# Mutating a helical minibinder against an archaeal Tfx protein

The target was a Tfx family DNA-binding protein from Archaea. Its site was a mostly helical surface, with a hydrophobic patch bordered by charged side chains and polar loop residues.

Target sequence: MARRKYGLLTEEQYEVLKLRIQGLTQKKIAEILKTSRENVAVVERRAKRNIRLAEETLKAYKELLAITKVEIKEGTHLVDVPRIVINAADKVGVKLKANFTRIYDEIRFKAGECVKGTHVVKPIVILIYKNGDVEVLKCY

Starting binder sequence: PSKEEIREAIKILKKILEGLILSVDKAKEMLRNGKGDEEELRELIRALKDAMESIEQSIFILHKRLEQ

The binder had 68 residues, so every higher residue number below belongs to the target. Binder helix 1 laid Leu17 and Ile21 against the target's Val79, Phe100 and Tyr104, while helix 2 ran past Asp105, Thr101, Pro82 and Arg83. All structures and binding outcomes here were computed predictions, not measurements. Each round mutated the template, meaning the best design so far.

## Round 1: Lys14Arg + Glu56Tyr + His63Tyr

In the starting binder, Lys14 touched the target's Val79 and paired with Asp80, Glu56 lay against Pro82 and Phe100, and His63 rested on Arg83. The predicted affinity conferred by these mutations exceeded that of the start, and the variant became the template.

Arg14 and Tyr63 kept the same partners. Tyr56 added Val79, Thr101 and a hydrogen bond to the Leu78 backbone. An aromatic ring probably suited this greasy patch better than a carboxylate, though its contribution was not isolated.

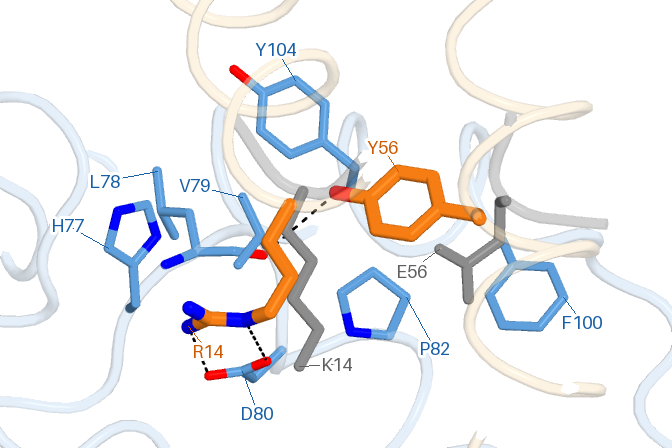
Glu56Tyr and Lys14Arg, with old side chains gray, new ones orange, and target residues including Val79, Asp80 and Phe100 blue. Throughout, dashed lines are the polar contacts of just the one model drawn; only those that persist from model to model count as bonds in the text.

## Round 2: Lys28Arg + Tyr56Trp

Lys28 only grazed Asp105, while Tyr56 covered the hydrophobic patch. These mutations made predicted binding little different, and the template stayed.

Arg28 formed a salt bridge with Asp105, and Trp56 reached Ile86 but gave up Leu78, Val79 and Thr101. Gains and losses may have cancelled.

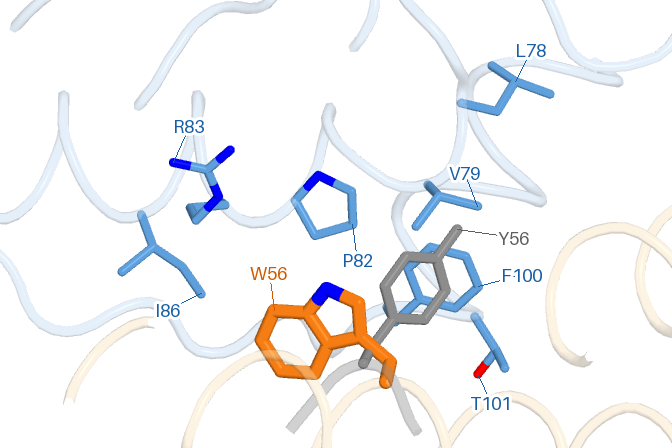
Tyr56Trp among target Pro82, Ile86 and Phe100.

## Round 3: Glu18Gln + Glu53Arg + Tyr63Phe

Glu18 hydrogen-bonded to His77 and Thr118, and Tyr63 touched Arg83. Glu53 bonded to the backbone of Phe100 and Thr101 and to the Thr101 side chain. Modelled binding deteriorated sharply.

No reliable complex emerged. Backbone NH groups suit a carboxylate acceptor, so arginine at 53 was a plausible culprit.

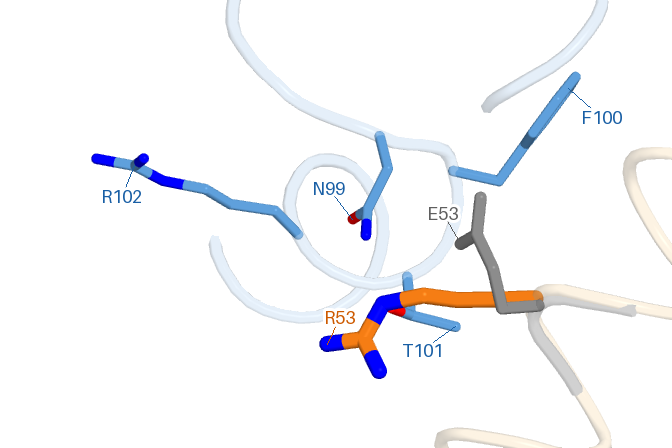
Glu53Arg, laid onto the earlier pose, beside target Asn99, Phe100 and Thr101.

## Round 4: Arg14Gln + Glu18Ala + Tyr56Arg

Arg14 paired with Asp80, Glu18 held His77 and Thr118, and Tyr56 lay over Pro82 and Phe100. For this variant, predicted affinity fell far below the template's.

The binder could not be placed with confidence. Stripping polar partners while putting charge on the hydrophobic patch probably compounded the damage.

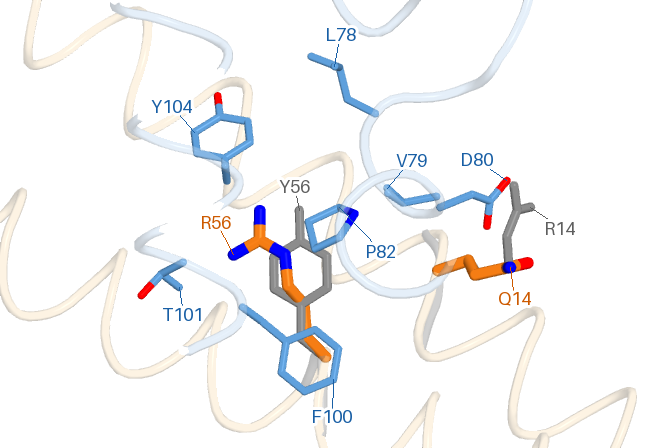
Tyr56Arg and Arg14Gln, laid onto the earlier pose, near target Val79, Asp80 and Phe100.

## Round 5: Lys49Trp + Lys64Glu

Lys49 formed a salt bridge with Asp105, and Lys64 hydrogen-bonded to Asn87. The computed verdict was a severely impaired binder.

Its position on the target was uncertain. Helix 2 had lost positive charge, which may matter opposite the acidic Asp90 and Asp105.

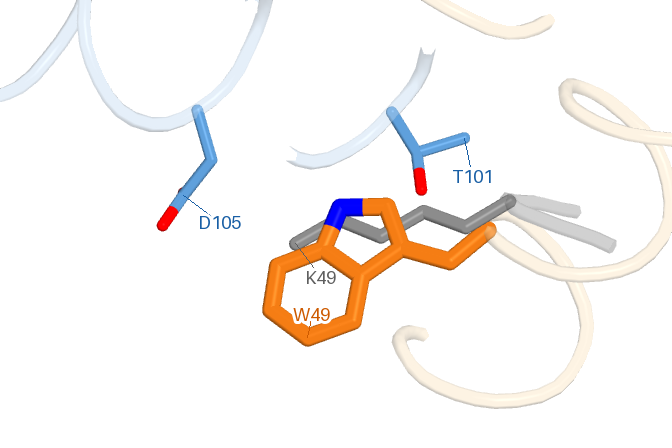
Lys49Trp beside target Thr101 and Asp105.

## Round 6: Lys49Thr + Glu53Ser + Gln57Tyr

Lys49 paired with Asp105, Glu53 gripped the Phe100–Thr101 backbone, and Gln57 leaned on Phe100. As modelled, the combination appeared to impair binding greatly.

Tyr57 still met Phe100, but Thr49 traded the salt bridge for contact with Thr101, which Ser53 merely brushed. Serine was probably too short to replace glutamate's hydrogen bonds.

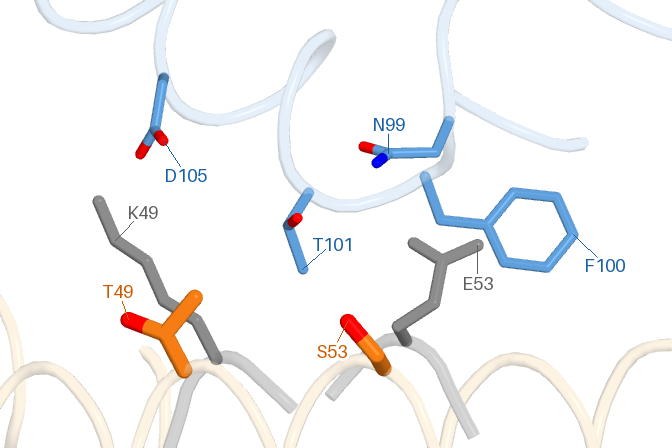
Glu53Ser and Lys49Thr facing target Phe100, Thr101 and Asp105.

## Round 7: Leu17Val + Glu18Leu + Lys64Glu

Leu17 touched Val79, Glu18 bonded to His77 and Thr118, and Lys64 to Asn87. The affinity expected from these mutations trailed the template's by a wide margin.

There was no trustworthy structure to inspect. Leucine cannot supply Glu18's side-chain hydrogen bonds, but Lys64Glu, shared with round 5, was also suspect.

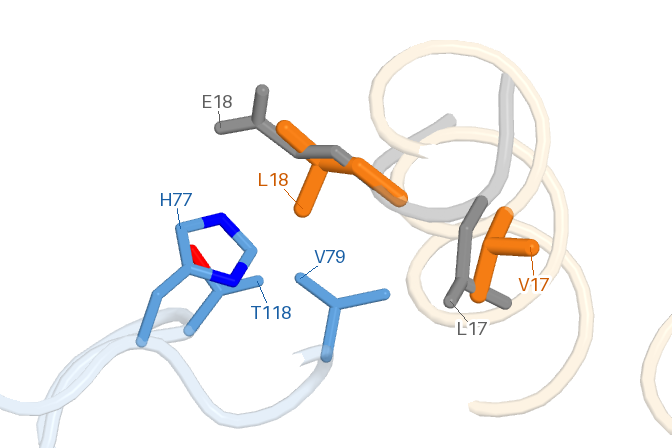
Glu18Leu and Leu17Val near target His77, Val79 and Thr118.

## Round 8: Lys49Arg + Glu53Val

Lys49 engaged Asp105, and Glu53 sat against Asn99, Phe100 and Thr101. The two mutations made predicted binding weaker.

Arg49 kept the salt bridge and added Thr101, whereas Val53 hardly reached Asn99 and Thr101. The missing hydrogen bonds at 53 were the likelier cause.

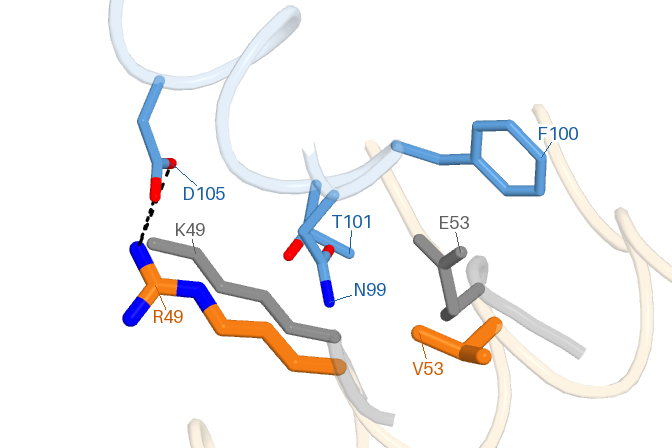
Glu53Val and Lys49Arg opposite target Asn99, Thr101 and Asp105.

## Round 9: Lys49Arg + Phe60Tyr

Lys49 paired with Asp105, and Phe60 nestled among Arg83, Ile86 and Phe100. Predicted binding improved, and both mutations entered the template.

Arg49 preserved the salt bridge. Tyr60 left Arg83, retained Ile86 and Phe100, and hydrogen-bonded to Asp90. Its hydroxyl seemed to suit the patch's polar rim, although Arg49 may have contributed too.

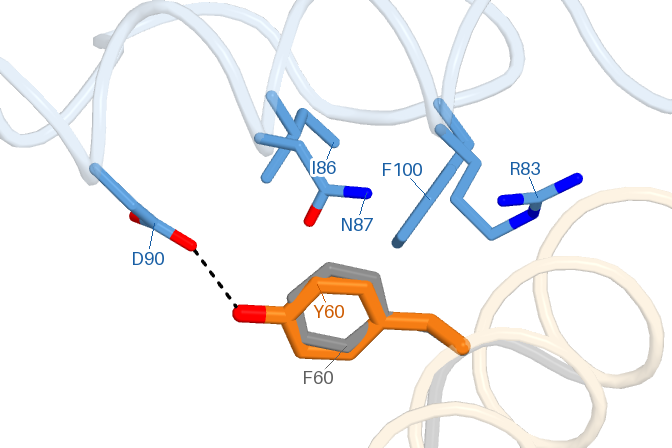
Phe60Tyr among target Ile86, Asp90 and Phe100.

## Round 10: Leu22Ser + Glu53Tyr + Gln57Met

Leu22 touched Thr118, Glu53 held the Phe100–Thr101 backbone, and Gln57 contacted Phe100. Relative to the new template, computed affinity fell steeply.

No binding mode was credible. Tyrosine was probably a poor substitute for the compact carboxylate, and serine offered less packing surface than leucine.

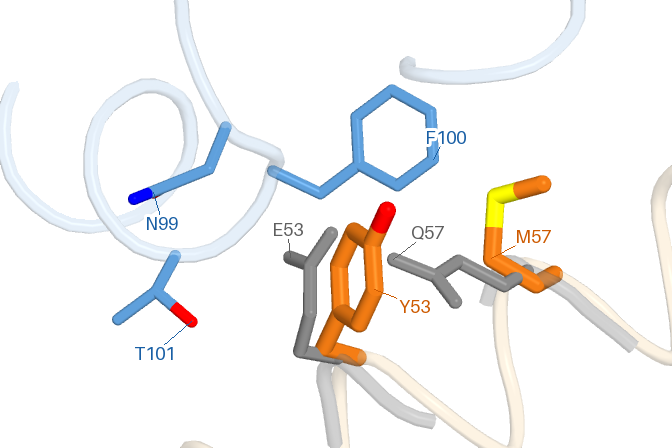
Glu53Tyr and Gln57Met near target Asn99, Phe100 and Thr101.

## Round 11: Glu18Met + Asp25Gly + Glu53Gln

Glu18 bonded to His77 and Thr118, Asp25 to Arg108, and Glu53 to Phe100 and Thr101. The predicted verdict was a much poorer binder.

The complex was too uncertain to interpret. Removing these acids presumably cost polar contacts on both helices, and glycine may have loosened helix 1.

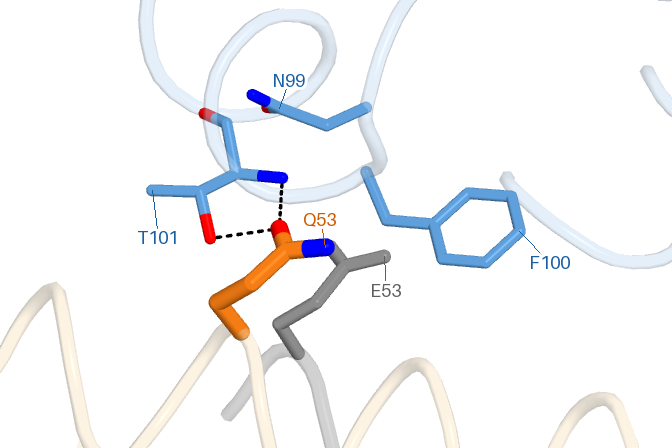
Glu53Gln beside target Asn99, Phe100 and Thr101.

## Round 12: Arg49Trp + Tyr56Ile

Arg49 paired with Asp105, while Tyr56 spanned the patch and bonded to Leu78. In the model, these mutations appeared to leave binding about unchanged, and neither was kept.

Trp49 lay on Thr101, and Ile56 retained Pro82 and Phe100. The binder's Lys28 took over the Asp105 salt bridge, perhaps compensating for the lost arginine.

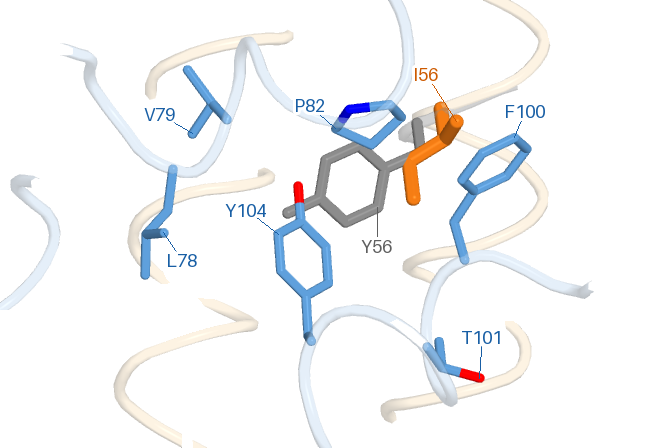
Tyr56Ile among target Val79, Pro82 and Phe100.

## Round 13: Asp25Asn + Glu53Asn

Asp25 paired with Arg108, and Glu53 bonded to Phe100 and Thr101. The modelled affinity conferred by the two amides lagged far behind the template's.

Asn25 exchanged the salt bridge for a hydrogen bond to Tyr104, and Asn53 held only Thr101. Neutral hydrogen bonds apparently could not replace the charged ones at one or both positions.

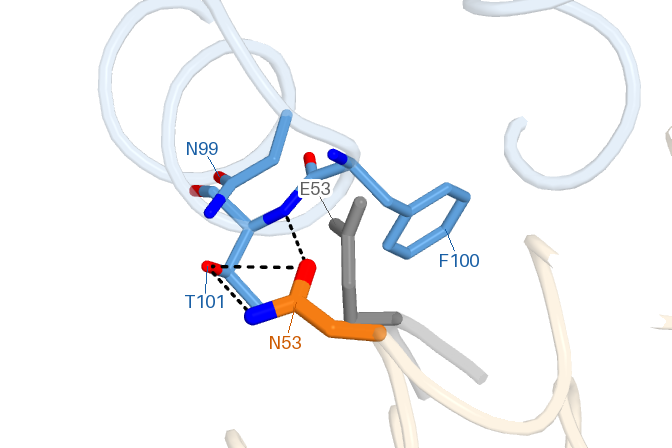
Glu53Asn facing target Asn99, Phe100 and Thr101.

## Round 14: Arg14Gln + Arg49Met

Arg14 and Arg49 formed salt bridges with Asp80 and Asp105, respectively. Replacing them made predicted binding much weaker.

Gln14 still hydrogen-bonded to Asp80, Met49 touched Thr101, and Lys28 again picked up Asp105. Since round 12 had tolerated a neutral residue at 49, suspicion fell more on the lost charge at 14.

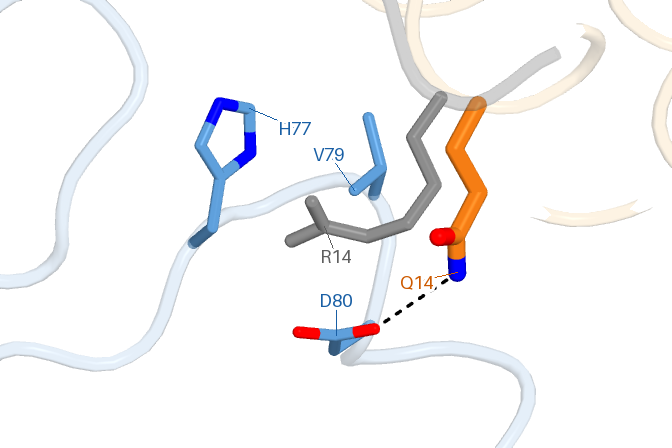
Arg14Gln near target His77, Val79 and Asp80.

## Round 15: Glu18Asp + Leu22Asn + Gln57Asp

Glu18 held His77 and Thr118, Leu22 also touched Thr118, and Gln57 lay on Phe100. Computed binding deteriorated badly.

The binder found no convincing placement. Asp18 may have been too short, and Asp57 would have brought charge beside a hydrophobic ring.

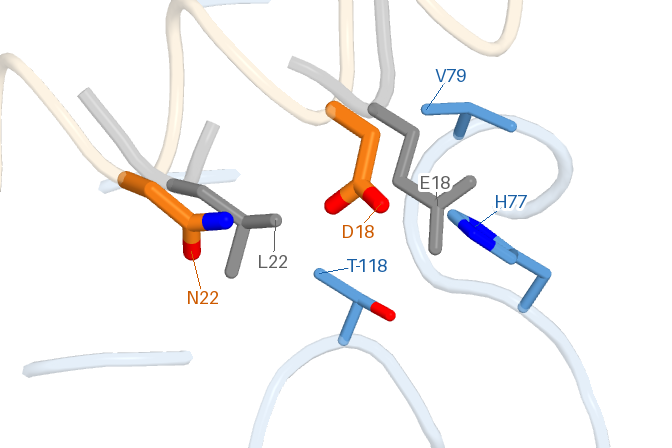
Glu18Asp and Leu22Asn beside target His77, Val79 and Thr118.

## Round 16: Glu53Asp + Tyr56Trp

Glu53 bonded to the backbone of Phe100 and Thr101, and Tyr56 to that of Leu78. For this variant, expected affinity dropped far below the template's.

Asp53 nevertheless kept those bonds and added one to Asn99, while Trp56 contacted Pro82, Ile86 and Phe100. These contacts did not readily explain the loss. The binder's Ile21 left Leu78 and Val79, so the shorter acid may have shifted the fit.

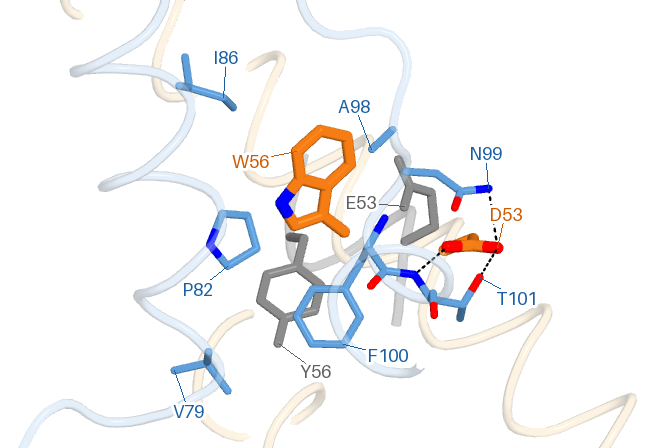
Tyr56Trp and Glu53Asp among target Pro82, Asn99, Phe100 and Thr101.

## Round 17: Gly34Ser + Glu53Asn + Tyr63Phe

Gly34 sat in a binder loop without lasting target contact, Glu53 held Phe100 and Thr101, and Tyr63 touched Arg83. The modelled verdict was a heavily impaired binder.

Ser34 stayed uninvolved, Phe63 kept Arg83, and Asn53 kept the backbone bonds but lost the one to the Thr101 side chain. Losing the carboxylate probably mattered, though so might losing a loop glycine.

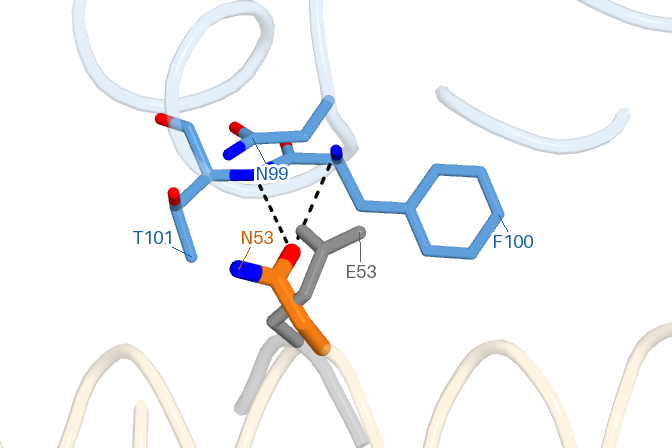
Glu53Asn alongside target Asn99, Phe100 and Thr101.

## Round 18: Tyr56Trp + Tyr63His

Tyr56 covered the patch and bonded to Leu78, while Tyr63 rested on Arg83. As modelled, the pair appeared to enhance binding, and both were carried forward.

Trp56 hydrogen-bonded to the Val79 backbone and lay against Pro82, Phe100, Thr101 and Tyr104. The restored His63 still met Arg83. Tryptophan had reached Ile86 rather than Tyr104 in rounds 2 and 16, so its value probably depended on the accompanying residues.

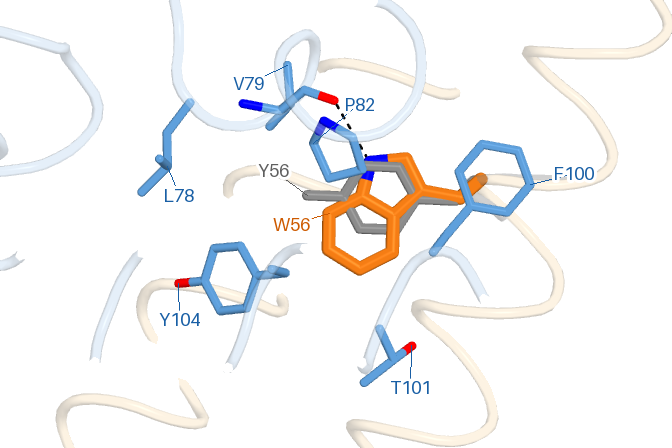
Tyr56Trp among target Val79, Phe100 and Tyr104.

## Round 19: Arg14Tyr + Arg49Gln + Glu53Ile

Arg14 paired with Asp80, Arg49 with Asp105, and Glu53 held the Phe100–Thr101 backbone. The predicted affinity conferred by these mutations fell well short of the template's.

No dependable pose resulted, plausibly because the salt bridges and backbone hydrogen bonds were removed together.

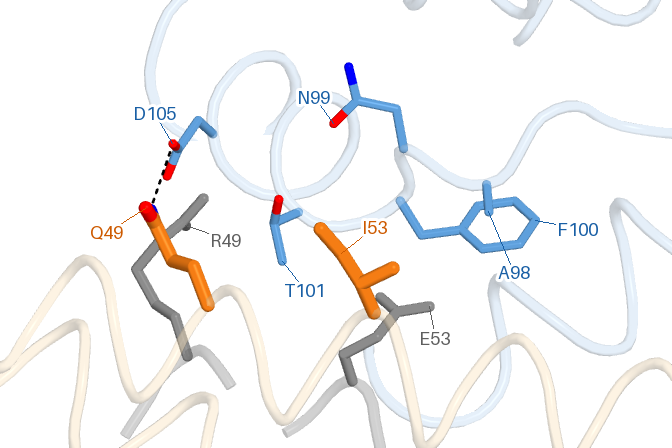
Glu53Ile and Arg49Gln near target Phe100, Thr101 and Asp105.

## The best design

The round 18 variant was best overall, with a confidently modelled interface and far better predicted binding than the start. Its net mutations were Lys14Arg + Lys49Arg + Glu56Trp + Phe60Tyr.

Final binder sequence: PSKEEIREAIKILRKILEGLILSVDKAKEMLRNGKGDEEELRELIRALRDAMESIWQSIYILHKRLEQ

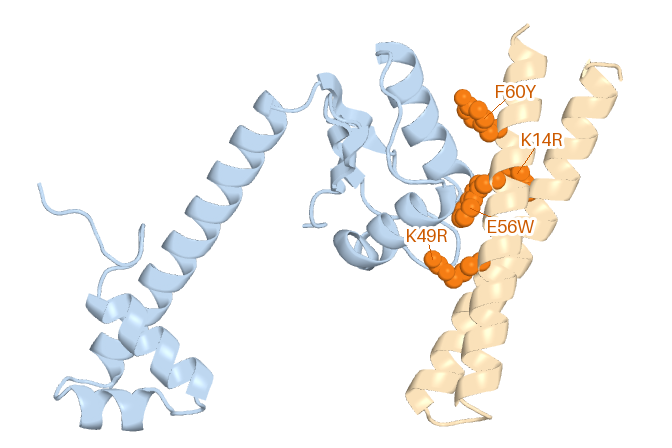
The whole final complex, with the target pale blue, the binder pale orange, and side chains that differ from the start as orange spheres.

## What this target wants from a binder

The predictions favored hydrophobic cover for the target's Val79, Pro82, Phe100 and Tyr104. The best design supplied it with Trp56, supported by Leu17, Ile21 and Met52, although tyrosine and isoleucine were also accommodated at 56. At the rim, Tyr60 combined packing with a hydrogen bond to Asp90.

Around that core, they favored glutamate at binder position 53 for the Phe100–Thr101 backbone, and at 18 for His77 and Thr118. Every variant that replaced either fared worse, even with aspartate or glutamine, though other mutations always came along. Complementary charges completed the interface: binder Arg14, Asp25, Arg49 and Lys64 faced target Asp80, Arg108, Asp105 and Asp90, respectively. Positions 49 and 63 appeared comparatively forgiving.

The predictions argued against altering Glu18 or Glu53 and, more tentatively, against neutralizing 14 or 25, reversing the charge at 64, or placing a charged side chain at 56.